A nanobody against a bacterial ArsR family regulator

Our starting design is a nanobody that sits against a mostly helical face of a bacterial ArsR family transcriptional regulator, using all three CDR loops and part of its framework. Structures and changes in binding alike come from computer prediction, not from measurement.

The target: MMEAERAEEIREFFPEAYIKRAVKILRLLSDESRLRIMLFLAKEGSSYVTRIAESLGMNQTTLSHHLALLRATDLVTTHRDGKNIYYDINRPVWKEMGLEFFQHLKKGPDVKFLDKFIIKMME

The starting nanobody: QLQLVESGGGLVQAGGSMRLSCAASGSIIDSSVGWHRQAPGKQRELVAAIWESSTYYDDSVKGRFTISRDNTKNTVYLQMNSLKVEDTAVYYCARRGISNSDLDYWGQGTQVTVSS

Folding the sequences together gives this model.
Amino acid sequence: MMEAERAEEIREFFPEAYIKRAVKILRLLSDESRLRIMLFLAKEGSSYVTRIAESLGMNQTTLSHHLALLRATDLVTTHRDGKNIYYDINRPVWKEMGLEFFQHLKKGPDVKFLDKFIIKMME
Amino acid sequence: QLQLVESGGGLVQAGGSMRLSCAASGSIIDSSVGWHRQAPGKQRELVAAIWESSTYYDDSVKGRFTISRDNTKNTVYLQMNSLKVEDTAVYYCARRGISNSDLDYWGQGTQVTVSS
């Protein structure tokens, strides 16, 4: 059956674990506040809760709950400096997710995307 | 309208254990639930949170507190072990929808007092 064979081929193209992880990330980032937090950290880098809250105009209790979700799913990392906790994008996780996505689009040494773009993986 | 009711607080000696419950009047499956606490004269702080199987703990309670949930009872628990005097606070549960994070529901709080 062509449809059943194609469905199986697509599942083998992306592992089930990758798909589940990607869906979970997309669900988290469908929230405007969490997306703004991620974009702020991508632009400004490692930051305290107070700075993030002030910059985004967000209640600190609400922000702390969002950051806890992002931390629990490994989308952000933390490091302690004395009594202060800094949050930053978990760059290895995002790199891994991006590489997995583009790895299956490779033709030769470069990633060709949508038949119009060449994406080079930087070292 | 979703309602959250905390229970299980009270007086306990240092080193003891206590379990808090947060019962929701509706489904919490598509939600993040967090426990916050507020000690006298201090700001309310997030202690633990849970969404599906993902959990978060503040460093001050990690290894001592465990958050869990029972979706069939729409209830979230906070198991608190090795309690310290500094854990004394009013504990609040809060629910935030994953898809509608701007909707914020809070319980009334339950007092936890840890005596030395």

Numbering runs sequentially along each chain, without an antibody scheme. CDR1 reaches the target's Arg27, His65 and Leu69. CDR2 spans two helical stretches of the target, Lys24 to Leu28 and Ala68 to Thr73, while CDR3 meets its Leu28, Asp31 and Arg34. Every substitution is in the nanobody and is made on the best design so far, which we call the baseline.

We begin with Tyr56Asp in CDR2, where the tyrosine rests against the target's Ala68 and Arg71. The substitution is predicted to strengthen binding greatly. Aspartate keeps both neighbours, adds the target's Ala72 and forms a salt bridge with Arg71, which also gains a backbone hydrogen bond with the nanobody's Tyr57. Giving that arginine an opposite charge is the likely benefit, and Asp56 joins the baseline.

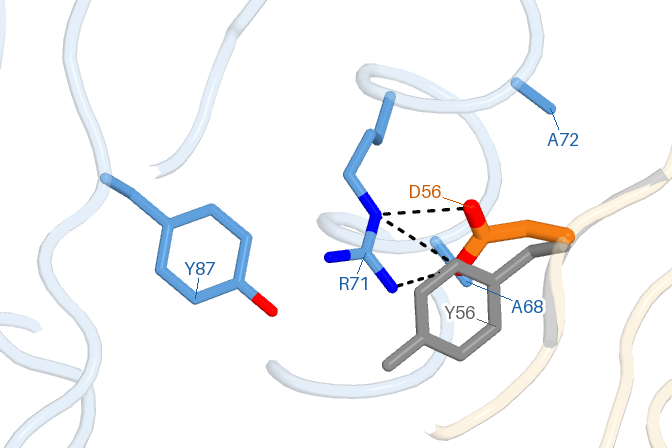
Tyr56Asp, with the old side chain in gray, the new one in orange, and the target's Ala68, Arg71, Ala72 and Tyr87 in blue. Each close-up shows one of several predicted models, with close polar atoms joined by dashes; the discussion ignores those that don't recur across predictions.

Round two is Ser54Trp + Asp56Trp. Ser54 hydrogen bonds to the target's Lys24 and touches Ala72, while Asp56 holds the salt bridge we just saw. The pair is expected to hurt, so the baseline stands. Trp54 covers the target's Lys24, Ala72 and Thr73, and Trp56 lies against Ala68 and Arg71, but the salt bridge and the Tyr57 hydrogen bond are gone. Those losses could explain the result, though we cannot separate the two substitutions.

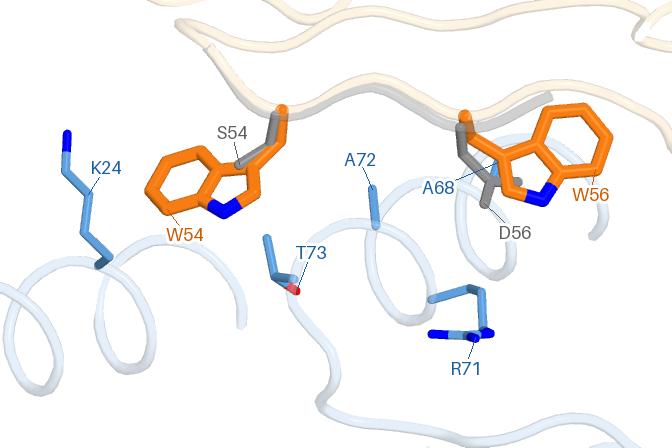
Ser54Trp + Asp56Trp beside the target's Lys24, Ala68, Arg71, Ala72 and Thr73.

Round three takes us to CDR3 with Ser99His. This serine only grazes the target's Arg27, Ser30, Asp31 and Arg34. Binding is predicted to weaken sharply, and we keep the serine. The variant cannot be placed reliably on the target, so crowding by the larger ring in this version of the design is only a guess.

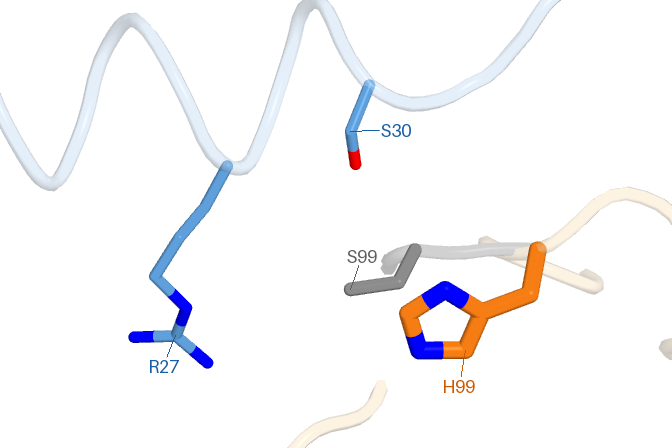
Ser99His, laid onto the earlier design's pose, near the target's Arg27 and Ser30.

Next comes Ser32Asn in CDR1, where the serine hydrogen bonds to the target's His65 and sits against Leu69. This is expected to hurt badly and is set aside. No dependable arrangement of the complex emerges. Perhaps the space suits a short hydroxyl side chain and cannot take a longer amide.

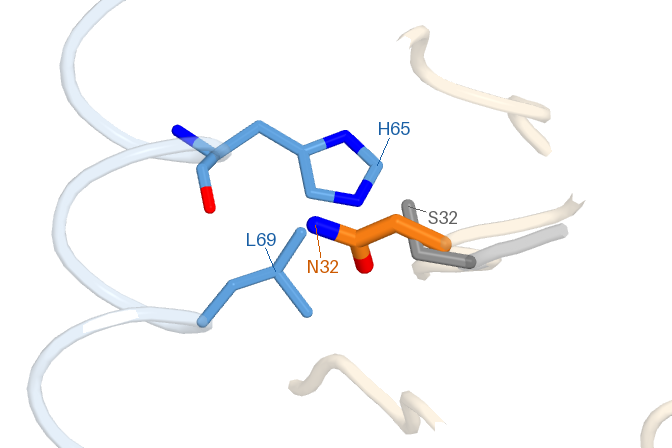
Ser32Asn, overlaid on the earlier design's pose, with the target's His65 and Leu69.

Round five combines Asp30Leu + Asp104Asn. Asp30 in CDR1 forms a salt bridge with the target's Arg27, and Asp104 in CDR3 brushes its Thr62. Together the substitutions are predicted to weaken binding greatly, and neither is kept. The variant's placement is uncertain. Removing two negative charges plausibly costs attraction to this arginine-rich surface, but we cannot assign the loss to either one.

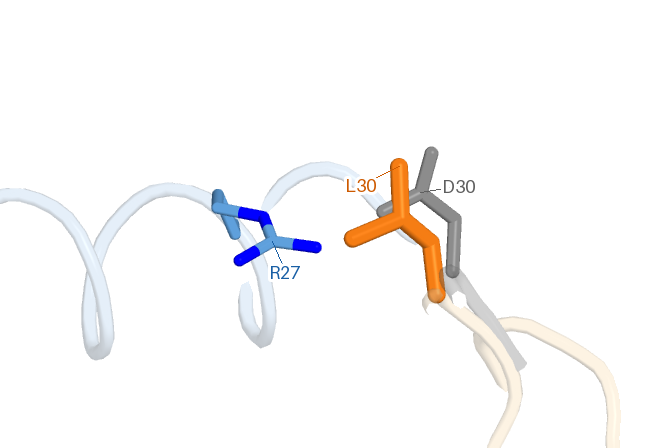
Asp30Leu, superimposed on the earlier design's pose, beside the target's Arg27.

Round six is Trp51Gln. This CDR2 tryptophan lies across the target's Lys24, Arg27, Leu28 and Thr73. The change is expected to hurt a great deal, so tryptophan stays. There is no trustworthy model of the new contacts, but a flexible, polar glutamine probably cannot replace a broad ring that bridges two helical stretches.

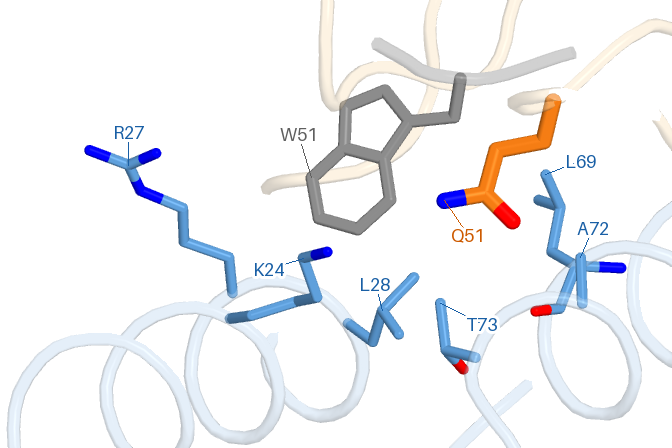
Trp51Gln among the target's Lys24, Arg27, Leu28, Leu69, Ala72 and Thr73.

In round seven, Gly34Ala changes a CDR1 residue that hardly reaches the target's His65. Predicted binding is essentially unchanged. The new methyl group does settle against His65, so there seems to be room for it but little to gain. The baseline keeps glycine.

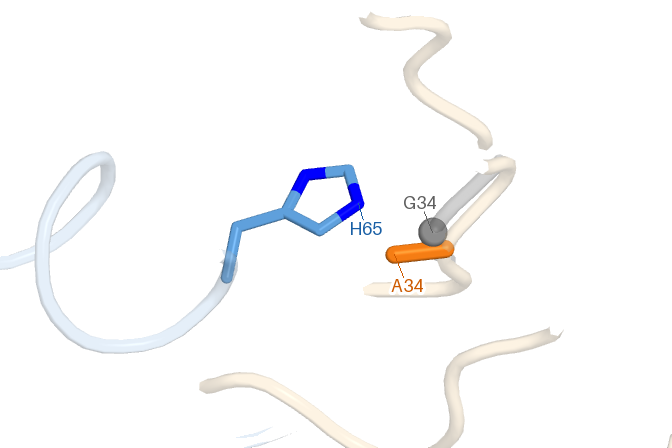
Gly34Ala next to the target's His65.

Round eight is Ser54Phe, replacing the serine that hydrogen bonds to the target's Lys24 and touches Ala72. This is expected to help. The ring spreads over the target's Lys24, Ala72 and Thr73, and Lys24 now forms a salt bridge with the nanobody's Glu52. Broader packing and a new partner for the lysine probably outweigh the lost hydrogen bond. Phe54 joins Asp56 in the baseline.

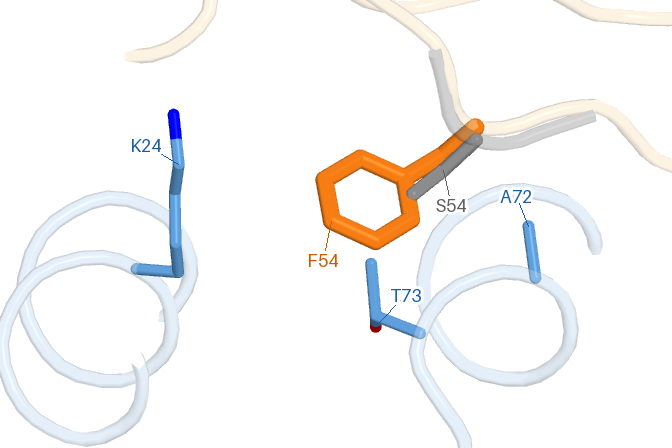
Ser54Phe with the target's Lys24, Ala72 and Thr73.

Round nine tries Ser101Gly in CDR3. The serine hydrogen bonds to the target's Asp31 and His66, with a backbone hydrogen bond to Asp31 as well. The substitution is expected to make little difference and is not carried forward. Glycine holds no lasting contact, but the nanobody's Arg96 comes to rest on His66, which may compensate.

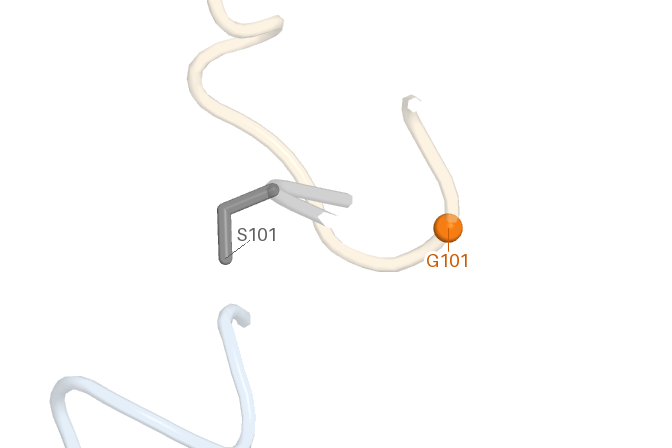
Ser101Gly, with the old nanobody laid onto the new pose and no target residue close enough to draw.

Round ten is Phe54Val, at the ring that covers the target's Lys24, Ala72 and Thr73. Binding is predicted to weaken greatly, so phenylalanine remains. Valine touches the same three residues, but the nanobody's Glu52 loses its salt bridge to Lys24, and its Trp51 and Ser32 shift packing partners. A short, branched side chain apparently cannot support the surrounding interface as the ring does.

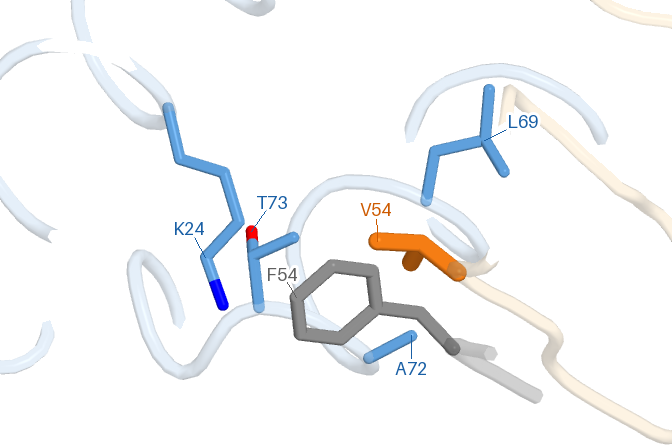
Phe54Val beside the target's Lys24, Leu69, Ala72 and Thr73.

Round eleven returns to Gly34Ala, now with Phe54 present and the glycine still just skimming the target's His65. Binding is predicted to stay about level. Alanine meets His65, and the nanobody's framework Leu46 gains contact with His65 and Ala68. These additions seem to count for little, and the baseline is unchanged.

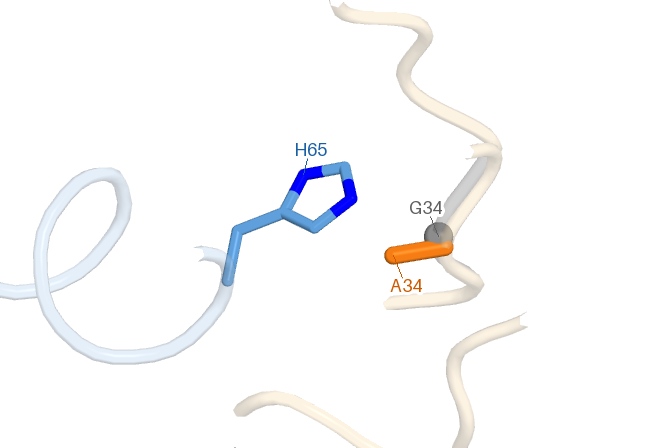
Gly34Ala and the target's His65.

In round twelve we have Ile98Glu in CDR3. In the baseline, this isoleucine leans on the target's Arg27 and makes a backbone hydrogen bond with Arg34. The substitution is expected to hurt and is dropped. Glutamate makes only glancing contact with the target's Asp31. Despite some added packing elsewhere, the nanobody loses the Asp30 salt bridge and hydrogen bonds from Ser99 and the Ser101 backbone. Lost hydrophobic contact and repulsion from Asp31 may both unsettle the loop.

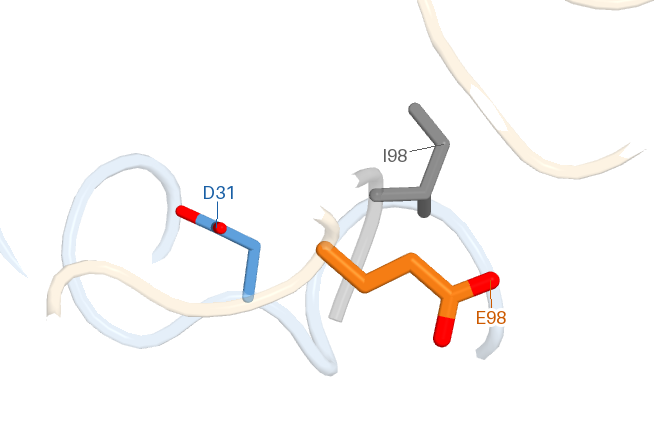
Ile98Glu near the target's Asp31, with the old nanobody laid onto the new pose.

Round thirteen pairs Thr55Tyr + Ser99Tyr. Thr55 in CDR2 scarcely meets the target's Ala72, while Ser99 in this baseline hydrogen bonds to its Ser30. The pair is predicted to weaken binding severely, and both are left behind. No reliable binding position is found. Either large ring might crowd the interface, but we cannot tell which, if either, does.

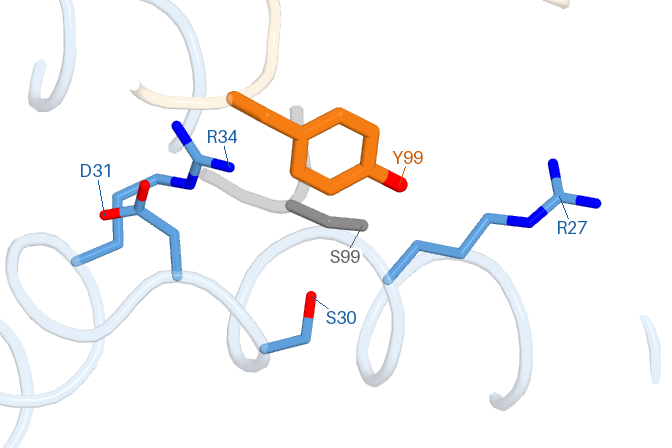
Ser99Tyr with the target's Arg27, Ser30, Asp31 and Arg34.

Round fourteen is Ile98Phe, at the isoleucine that contacts the target's Arg27 and Arg34. It is expected to hurt greatly, so isoleucine stays. Phenylalanine lies against Arg34 but gives up the Arg27 contact and the backbone hydrogen bond, and the nanobody's Ser99 and Ser101 each lose a hydrogen bond. Taken with the glutamate result, this suggests that the loop needs isoleucine's shape as well as its hydrophobicity.

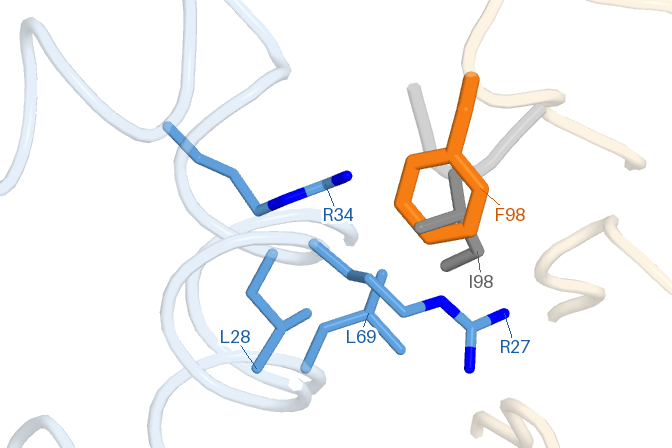
Ile98Phe among the target's Arg27, Leu28, Arg34 and Leu69.

Round fifteen is Gly97Asp + Ser99His, both in CDR3. The glycine brushes the target's Arg34, and the serine hydrogen bonds to its Ser30. This pair is predicted to strengthen binding, and both enter the baseline. His99 keeps the Ser30 bond and rests against the target's Arg27, while the nanobody's Ser32 adds packing with His65. Asp97 has no stable partner on the target, though it might shape the loop or supply useful charge. Recall that Ser99His alone was expected to hurt badly. Both Phe54 and Asp97 have arrived since, so context appears decisive, but no single substitution can take the credit.

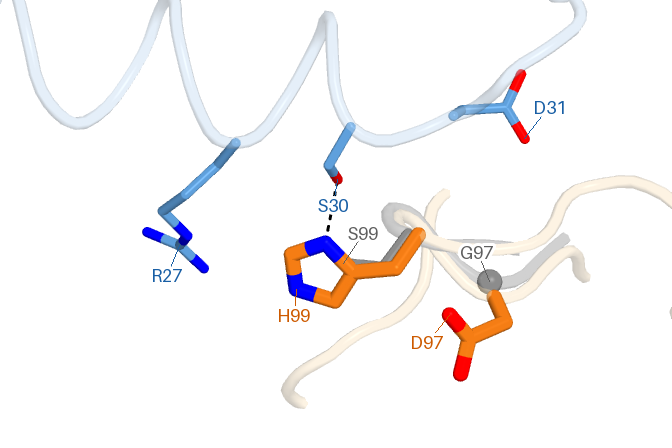
Gly97Asp + Ser99His near the target's Arg27, Ser30 and Asp31.

Round sixteen is Ser101Pro, at the serine that hydrogen bonds to the target's Asp31 and His66. Binding is predicted to weaken steeply, and the baseline holds. Proline merely touches Asp31. The nanobody's Arg96 loses its hydrogen bond to His65, and its Ile98 loses both the Leu28 contact and the backbone bond with Arg34. Since glycine was tolerated here in an earlier baseline, the likely problem is proline's rigid backbone distorting CDR3, more than the missing hydroxyl.

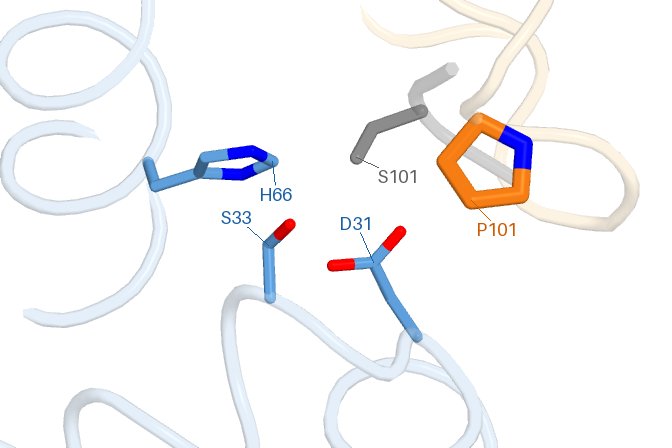
Ser101Pro beside the target's Asp31, Ser33 and His66.

The best design in the series therefore carries Ser54Phe + Tyr56Asp + Gly97Asp + Ser99His. It is predicted to bind far more strongly than the start, with moderate confidence in the modelled interface.

Its sequence: QLQLVESGGGLVQAGGSMRLSCAASGSIIDSSVGWHRQAPGKQRELVAAIWESFTDYDDSVKGRFTISRDNTKNTVYLQMNSLKVEDTAVYYCARRDIHNSDLDYWGQGTQVTVSS

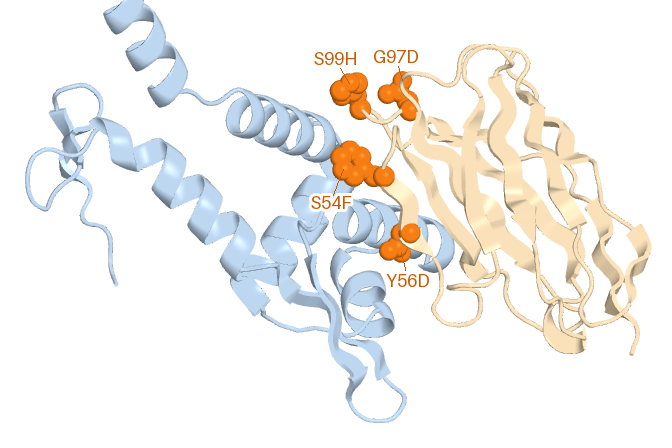
The whole final complex, with the target in pale blue, the nanobody in pale orange, and the side chains that differ from the start as orange spheres.

So what does this target want? The predictions favor acidic side chains facing its positive charges: the nanobody's Asp56 at Arg71, Glu52 at Lys24 and Arg27, and Asp59 at Arg80, although only position 56 was varied. They favor aromatic rings at nanobody positions 51 and 54, spanning the target's two helical stretches, and a small serine at 32. In CDR3 they favor isoleucine at 98, with histidine at 99 supported only in the company of Asp97 and Phe54.

The predictions argue against shrinking those aromatic rings, enlarging Ser32, putting glutamate or phenylalanine at 98, or stiffening position 101 with proline. Paired substitutions that remove acidic residues or add two bulky rings are also expected to hurt. And an added contact, like that of alanine at 34, is not in itself enough to improve predicted binding.